A minibinder for PTS lactose/cellobiose transporter subunit IIA

Our target is subunit IIA of the PTS lactose/cellobiose transporter, part of the bacterial phosphotransferase system that couples sugar uptake to phosphorylation. The site is almost entirely helical. One stretch supplies Lys13, Met17, Leu20 and Lys24. Another runs from Leu69 to Ile95 and presents a long strip of nonpolar side chains, with the acidic Glu72 and Asp73 at one end, Glu87 partway along, and Lys94 and Lys98 at the other end.

The target sequence is: MSFQIITEAGTAKSDAMEALYAAKDGNYDLAKEKMKSANETIGKASHAHFEVIQKEAQGEQLEFKVLFLHAEDQLLTTQTLILLVEELIAVHKKIDSK

We start from this 81-residue minibinder: PDIETIKKIIDNAPLPEDLRIILKSIIEMILKAAKKDKDDAKKILKYLKKAFKKLAKRYPRNRIIFDSILKIIEELLKIIA

Computed backbone of the complex, before any changes:
């Protein structure tokens, strides 16, 4: 589960950064496509994270606690990055429409 | 105070690498806009400040990262004032 969270957060991050670079190049169709992929993939990471929390609350012991802390950090950082990129793409669109 | 000084401040800040890349992209966008129209660059920074304040309030788990970015936006506003 923690490796899944890290992997899916990393994929979502890569897609969000590609979306930003696409918007900087004026390719807003590609930016939209990459942001859709990023949001879908981060949703999978969030679901996996929630499942780990539920299992721990039900009395299952969490293995590799340091790895899970890293996975949570990656998830939160990537969620924040996606929100920032959405606003930056909107700004790039506004500048280009002038 | 110039773009390289601001970039060094970002490189030395305790931030994740991907956030450093985003902040440098914001700086480049603002400096490009300010060469054409200084008032337009201020409007962009004020828009980003408002947007990220809303996000920090709406997503309190991410607040520390948004607050860090907001500090840098405030410094940029002072520089282009």
């Amino acid at each position: 589960m923690s490796f899944q969270i890290i992997t899916e957060a990393g994929t979502a991050k890569s897609d969000a950064m590609e979306a930003l670079y696409a918007a900087k190049d004026g390719n807003y169709d590609l930016a939209k496509e990459k942001m859709k992929s990023a949001n879908e993939t981060i949703g999978k990471a969030s679901h996996a994270h929630f499942e780990v929390i539920q299992k721990e609350a039900q009395g299952e012991q969490l293995e590799f606690k340091v790895l899970f802390l890293h996975a949570e950090d990656q998830l939160l950082t990537t969620q924040t990055l996606i929100l920032l990129v959405e606003e930056l793409i909107a700004v790039h669109k506004k500048i280009d429409s002038k | 105070p110039d773009i390289e000084t601001i970039k060094k401040i970002i490189d030395n800040a305790p931030l994740p690498e991907d956030l450093r890349i985003i902040l440098k992209s914001i700086i480049e966008m603002i400096l490009k806009a300010a060469k054409k129209d200084k008032d337009d660059a201020k409007k962009i920074l004020k828009y980003l400040k408002k947007a990220f304040k809303k996000l920090a309030k709406r997503y309190p788990r991410n607040r520390i990262i948004f607050d860090s970015i907001l500090k840098i936006i405030e410094e940029l506003l002072k520089i282009i004032a």

All the structures and effects here come from computational assessment of the interface, with no experiments behind them.

The starting binder lays its second, third and fourth helices against the site, along with nearby loops. In each round we make one or more substitutions in the best design so far, the incumbent, and compare the variant with it.

We begin with the binder's aspartate 40 to alanine. This variant is predicted to lose affinity for the target. Asp40, in helix 3, forms a salt bridge with the target's Lys98, and alanine has no charge to offer. The variant cannot be placed reliably on the target, so we can only infer that the charge pair helps secure this end of the interface. We keep the aspartate.

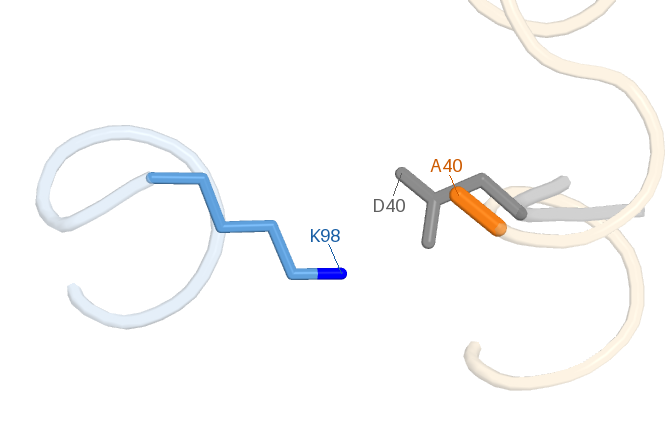
Aspartate 40 to alanine near target Lys98, with the variant laid onto the earlier pose, the old side chain gray, the new one orange and the target's residues blue. Each close-up shows one of several predicted models, with close polar atoms joined by dashes; a bond that most other predictions lack is treated as absent in the text.

Next comes isoleucine 26 to valine, in helix 2. In the model, the binder now binds the target about as readily as before. Both side chains rest against the target's Leu88, so that contact survives the removal of one carbon. Elsewhere, contacts with target Leu81, Leu83 and Glu87 drop away at no evident cost. A tie leaves the incumbent in place.

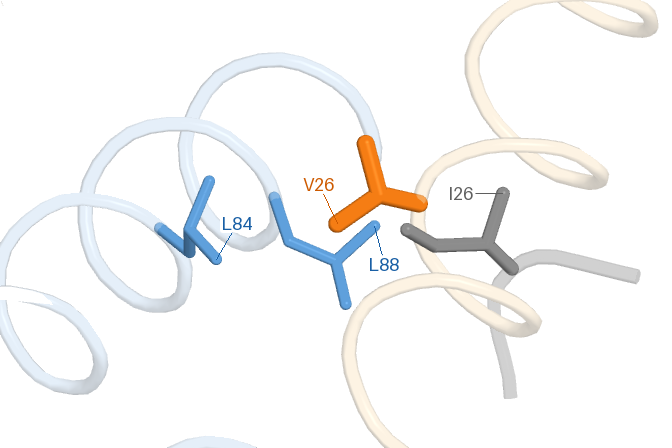
Isoleucine 26 to valine, beside target Leu84 and Leu88.

Now we pair isoleucine 26 to leucine with isoleucine 30 to methionine, both in helix 2. For this binder, the pair is predicted to help binding greatly. Leu26 keeps the contact with target Leu88, while Met30 reaches target Val91 from a position that previously had no steady partner. A long, flexible, nonpolar side chain is well suited to spanning such a gap.

The whole pose also shifts. The binder's Ile22 gains target Val85, its Lys36 hydrogen-bonds to the backbone of target Ile95, and its Asp40 forms a salt bridge with target Lys94. In exchange, binder Ile44 leaves Ile95, and binder Tyr47 loses both its hydrogen bond to Glu87 and its contact with Val91. We cannot divide the credit between the substitutions, and both pass into the new incumbent.

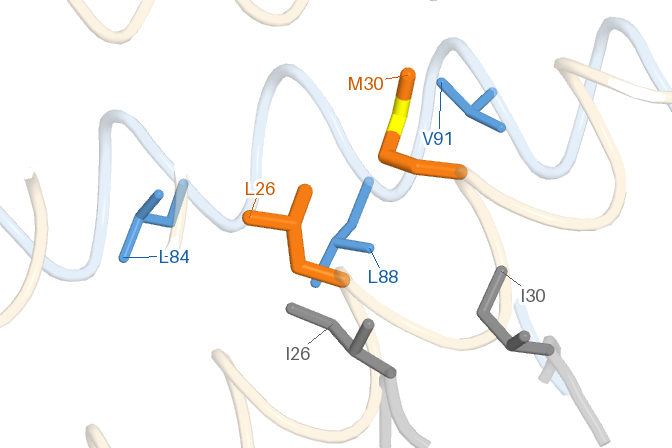
Isoleucine 26 to leucine and isoleucine 30 to methionine, with target Leu84, Leu88 and Val91.

In helix 3, we take phenylalanine 52 to glutamate. Compared with the incumbent, its computed binding is far worse. The phenyl ring sits against the target's Thr80, Leu83 and Leu84, whereas the glutamate variant has no dependable placement at all. Presumably this largely nonpolar patch cannot repay the cost of stripping water from a carboxylate. Phe52 stays.

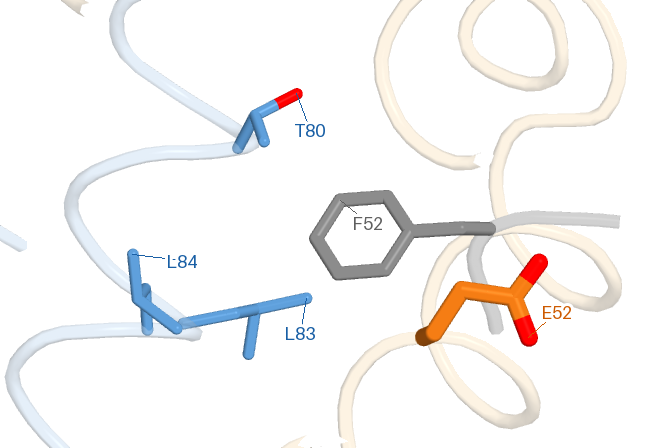
Phenylalanine 52 to glutamate, near target Thr80, Leu83 and Leu84.

One turn back along that helix, we try leucine 48 to proline. The variant is expected to keep the affinity of the incumbent. Proline touches the target's Glu87, as leucine does. Binder Leu26 and Asp40 gain contacts with target Glu87 and Lys94, while the Lys36 hydrogen bond and the contact between binder Arg61 and target Leu69 disappear. Proline usually disrupts a helix, so I would not read this tie as general tolerance. We retain leucine.

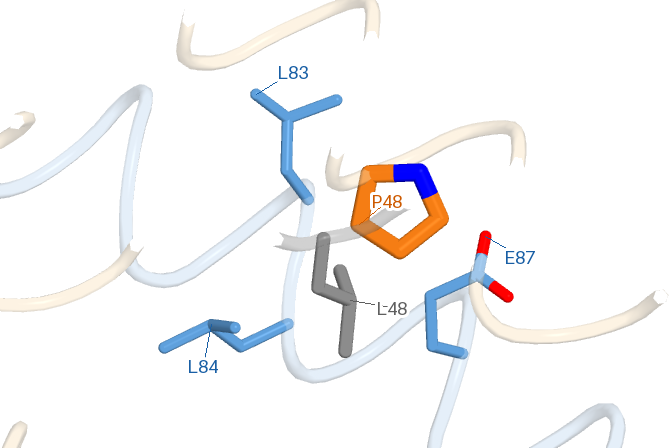
Leucine 48 to proline, with target Leu83, Leu84 and Glu87.

The next round combines arginine 61 to lysine, in the loop before helix 4, with isoleucine 65 to valine, within that helix. The binder is now predicted to bind less readily. Arg61 lies against target Leu69 and forms salt bridges with both Glu72 and Asp73. Lysine keeps the charge but makes neither bridge and only grazes Leu69. Val65, meanwhile, loses the faint contact that isoleucine has with target Thr77. Arginine's broad guanidinium group may be better at engaging two acids, though either substitution could contribute to the loss. Neither is kept.

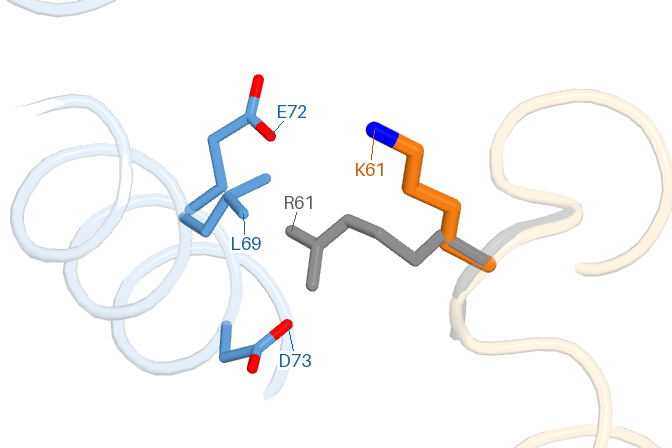
Arginine 61 to lysine, facing target Leu69, Glu72 and Asp73.

Back in helix 2, we change methionine 29 to alanine. For this binder, the substitution helps predicted binding. Methionine presses against the target's Leu88, Val91, His92 and Ile95, and alanine only brushes the same residues, so the contacts alone do not explain the gain. Perhaps methionine crowds this spot, or perhaps alanine's strong preference for helices steadies the binder. Ala29 joins the incumbent.

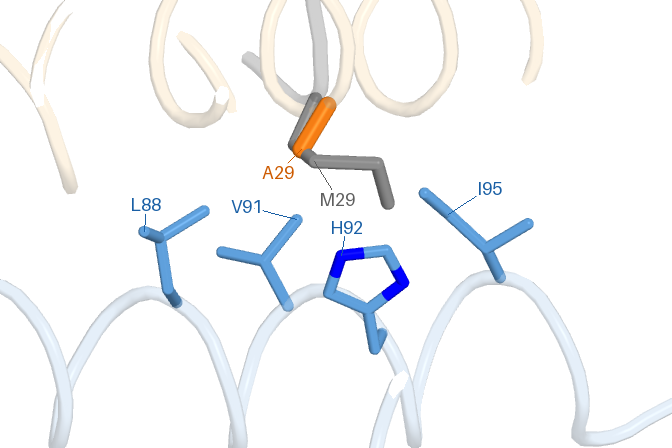
Methionine 29 to alanine, opposite target Leu88, Val91, His92 and Ile95.

We return to helix 3 for phenylalanine 52 to tryptophan. Set against the incumbent, its modelled binding is much worse. Tryptophan still meets the target's Thr80 and Leu84 but loses Leu83, and new contacts from binder Asp40 and Arg61 to target Lys94 and Glu72 do not compensate. Taken with the glutamate result, this suggests that the patch needs both nonpolar character and a particular shape, which the larger indole ring fits poorly. We keep phenylalanine.

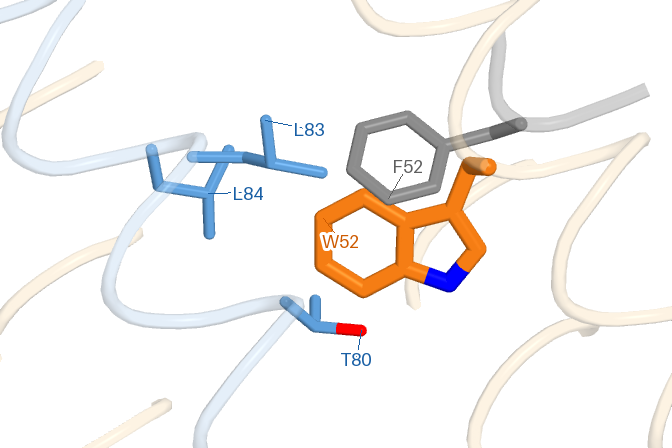
Phenylalanine 52 to tryptophan, against target Thr80, Leu83 and Leu84.

Now consider isoleucine 22 to valine, in helix 2. This variant is predicted to gain affinity. Valine preserves the contacts with the target's Met17, Leu81, Leu84 and Val85, and the neighboring binder residues Asp18 and Ile21 both pick up Met17. A plausible reading is that the shorter side chain still fills this hydrophobic hollow while letting the helix settle closer. Val22 is carried forward.

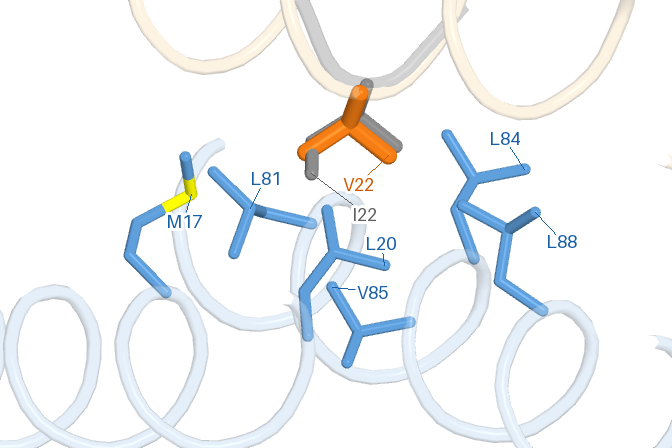
Isoleucine 22 to valine, among target Met17, Leu20, Leu81, Leu84, Val85 and Leu88.

A turn earlier in that helix, we try leucine 19 to isoleucine. The modelled binder now binds less readily. Leucine touches target Thr80 and Leu81, whereas isoleucine touches Thr77 and Thr80. The recently gained Met17 contacts vanish, and binder Lys36 loses its nonpolar contact with target Ile95 while gaining a hydrogen bond to the backbone of Lys94. The two isomers are the same size, so branching nearer the backbone probably changes how the helix sits. Leu19 remains.

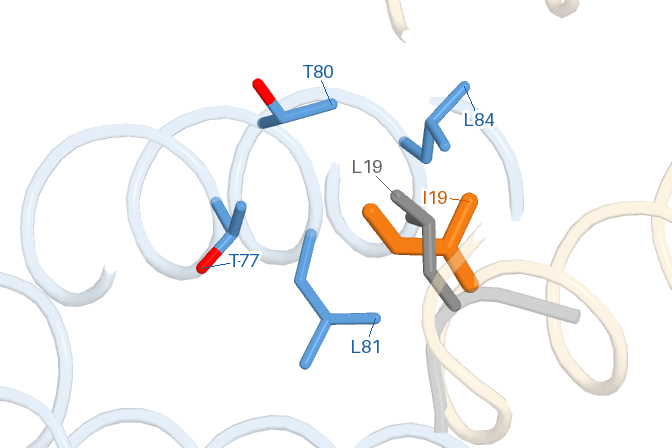
Leucine 19 to isoleucine, with target Thr77, Thr80, Leu81 and Leu84.

We then combine aspartate 40 to glutamate with tyrosine 59 to histidine. For this binder, the combination is computed to be roughly neutral. Glu40 maintains the salt bridge with target Lys94, and His59, in the loop after helix 3, leans on target Leu76 as tyrosine does. Only the contact between binder Lys36 and target Ile95 is lost. An acid replaces an acid and a ring replaces a ring, which seems sufficient here. The incumbent stands.

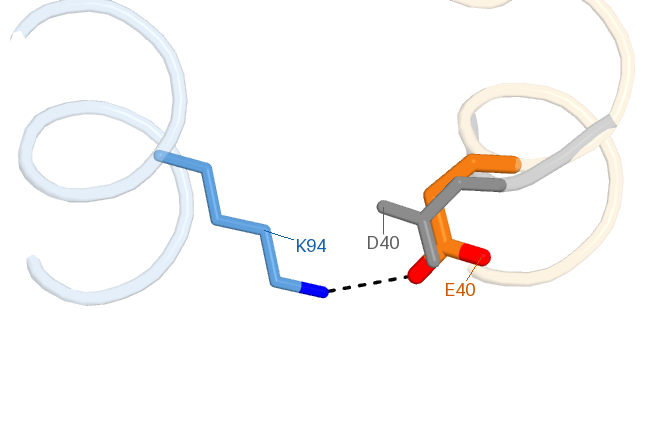
Aspartate 40 to glutamate, beside target Lys94.

In helix 4, we take phenylalanine 66 to leucine. Weighed against the incumbent, its predicted binding is worse. Phenylalanine lies firmly against the target's Leu76 and Thr80, but leucine scarcely reaches either. It is still hydrophobic, so the likely problem is the loss of the ring's reach and flat surface. We leave it behind.

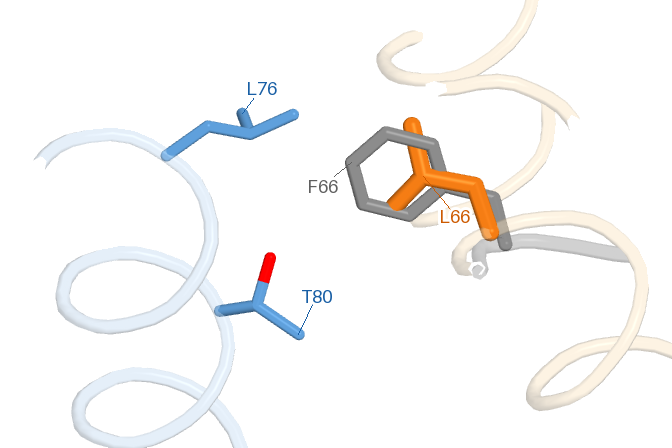
Phenylalanine 66 to leucine, near target Leu76 and Thr80.

Next we make arginine 61 to isoleucine on its own. The variant is expected to lose affinity. Isoleucine finds no lasting partner, giving up target Leu69 and the salt bridges to Glu72 and Asp73. The adjacent binder residue, Asn62, also loses its hydrogen bond to Asp73. This isolates a cost at position 61 and, together with the lysine variant, suggests that the acidic patch favors arginine's combination of charge, reach and hydrogen bonding. Arg61 stays.

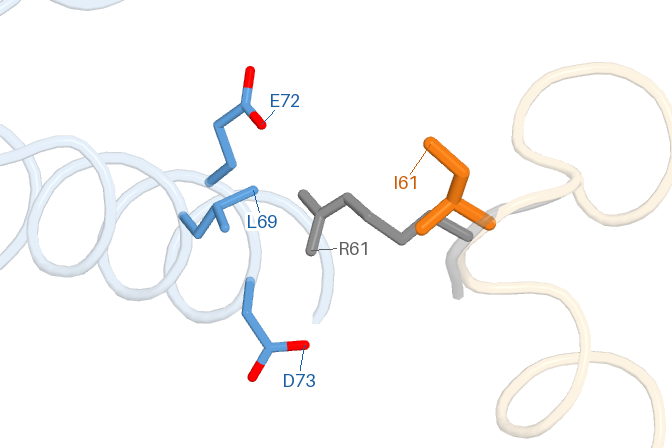
Arginine 61 to isoleucine, facing target Leu69, Glu72 and Asp73.

In helix 3, we pair leucine 48 to threonine with phenylalanine 52 to serine. The binder is now predicted to bind far less readily. In the current incumbent, Leu48 contacts target Leu84 and Glu87. Threonine only skims those two and Leu83, and Ser52 retains just a trace of Leu83 from the ring's former patch. Binder Ala51 and Leu55 find new contacts, but Arg61 loses its bridge to target Asp73, Phe66 loses Leu76, and Lys36 loses its nonpolar contact with Ile95. Two small polar side chains probably leave the hydrophobic strip poorly covered, although we cannot separate their effects. Both are discarded.

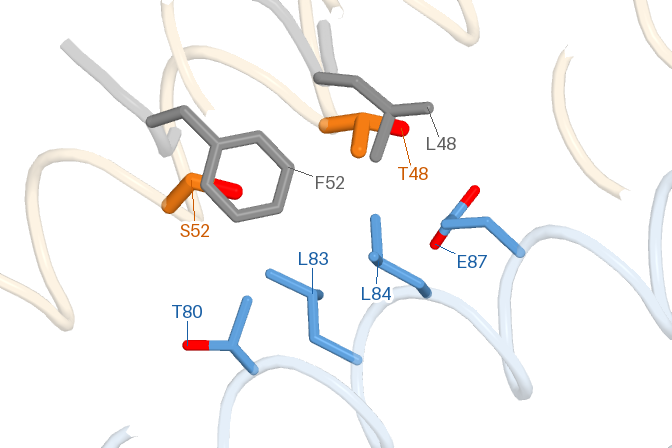
Leucine 48 to threonine and phenylalanine 52 to serine, with target Thr80, Leu83, Leu84 and Glu87.

Also in helix 3, we try tyrosine 47 to phenylalanine. For this binder, the substitution makes little difference to predicted binding. Tyrosine rests against the target's Glu87, and phenylalanine touches it more lightly. Recall that the hydrogen bond to Glu87 disappeared when the pose shifted, so the hydroxyl apparently has little left to do. The incumbent keeps its tyrosine.

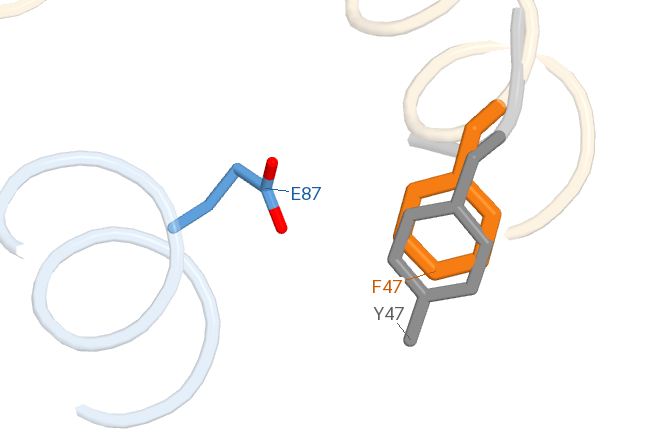
Tyrosine 47 to phenylalanine, beside target Glu87.

Now we take phenylalanine 66 to tryptophan. Next to the incumbent, its computed binding is worse. Both rings contact the target's Leu76 and Thr80, so the contacts offer no clear explanation. Since the smaller leucine also falls short, phenylalanine may simply be the closest fit for this space, and we keep it.

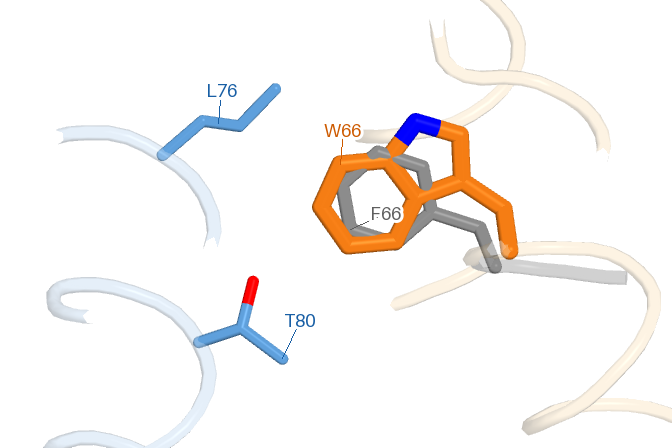
Phenylalanine 66 to tryptophan, against target Leu76 and Thr80.

The following round joins leucine 19 to alanine with arginine 61 to lysine. This variant is predicted to lose a great deal of affinity. In the incumbent, Leu19 holds target Thr80 and Leu81, while Arg61 engages Leu69, Glu72 and Asp73. With both replaced, the model finds no trustworthy arrangement for the complex. Weakening a hydrophobic contact and a charged one together is a plausible cause, but their shares are unknown. Neither substitution is retained.

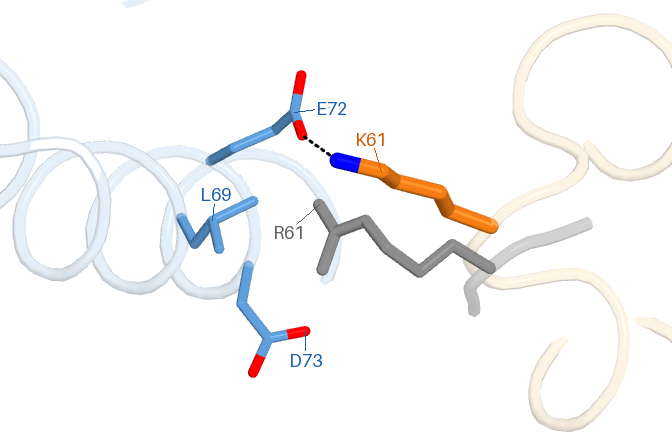
Arginine 61 to lysine, near target Leu69, Glu72 and Asp73.

We next combine serine 25 to glutamate, in helix 2, with tyrosine 47 to phenylalanine. The modelled binder binds much as before. Serine hydrogen-bonds to the target's Lys24, whereas glutamate forms a salt bridge with it and also lies against Leu20 and Leu88. Phe47 stays on target Glu87, but binder Asp18 loses Met17 and binder Leu48 loses Glu87. Given that Phe47 alone is about neutral, the new salt bridge seems to bring little net benefit, perhaps offset by those losses. The incumbent is unchanged.

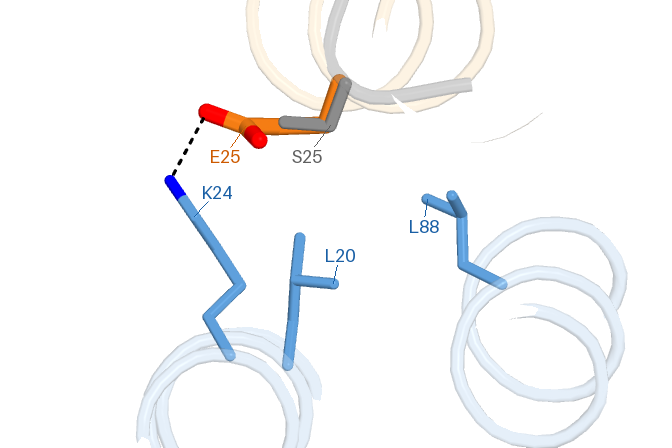
Serine 25 to glutamate, with target Leu20, Lys24 and Leu88.

Then we try isoleucine 21 to glycine, in helix 2, together with phenylalanine 66 to methionine. For this binder, the pair is predicted to hinder binding. Glycine gives up isoleucine's contact with target Met17, and methionine keeps Leu76 but loses Thr80. Binder Leu55 and Tyr59 gain contacts around target Leu75, Leu76 and Gln79, yet Asp18 loses Met17, Met30 loses Val91, and the Lys36 hydrogen bond breaks. Glycine may loosen the helix, and methionine may cover less surface than the ring. Either could contribute, and we keep neither.

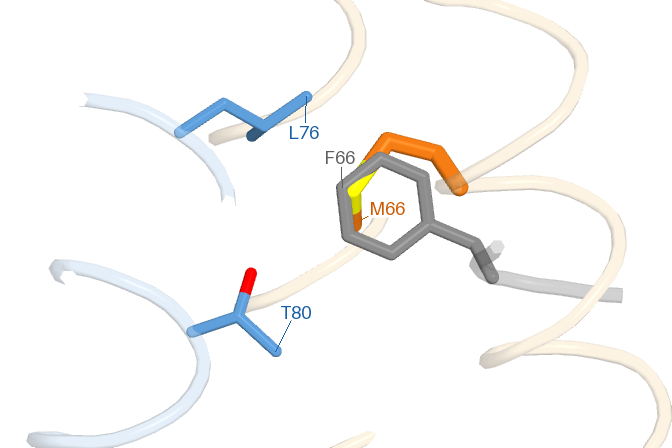
Phenylalanine 66 to methionine, near target Leu76 and Thr80.

The best design overall is therefore the one with isoleucine 22 to valine, isoleucine 26 to leucine, methionine 29 to alanine and isoleucine 30 to methionine, all in helix 2. Its predicted binding is far better than that of the starting design, and its interface is modelled with confidence.

Its sequence is: PDIETIKKIIDNAPLPEDLRIVLKSLIEAMLKAAKKDKDDAKKILKYLKKAFKKLAKRYPRNRIIFDSILKIIEELLKIIA

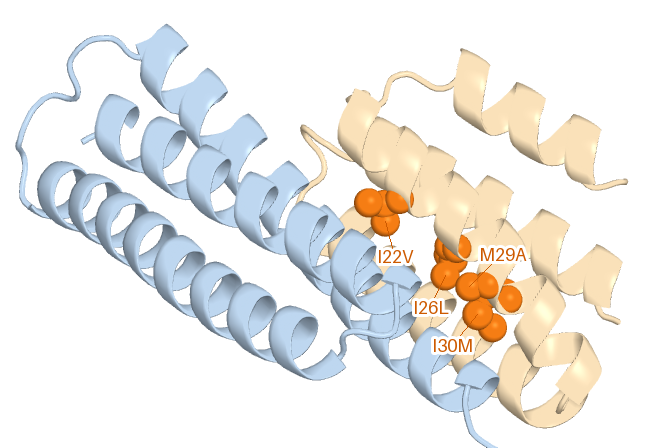
The whole final complex, with the target pale blue, the binder pale orange and the side chains that differ from the start shown as orange spheres.

So what does this target want from a binder? Along its hydrophobic strip, the predictions favor nonpolar side chains of closely matched size and shape. On binder helix 2, that means leucine at 19 against target Thr80 and Leu81, valine at 22 among Met17, Leu81, Leu84 and Val85, a small alanine at 29, and leucine at 26 with methionine at 30, supported as a pair, against Leu88 and Val91. They also favor phenylalanine at binder position 52, over Thr80, Leu83 and Leu84, and at 66, over Leu76 and Thr80.

At the ends of the strip, the predictions favor complementary charges: arginine at binder position 61 for target Glu72 and Asp73, and an acid at 40 for Lys94, or for Lys98 in the starting pose. Binder positions 25, 47 and 59 appear more forgiving of the changes tried. The models argue against putting a charged or small polar group at 52, exchanging either phenylalanine for a larger or smaller side chain, and removing the charge at 40 or 61. They also caution against assuming that more contact is always better, since trimming the side chains at 22 and 29 improves predicted binding.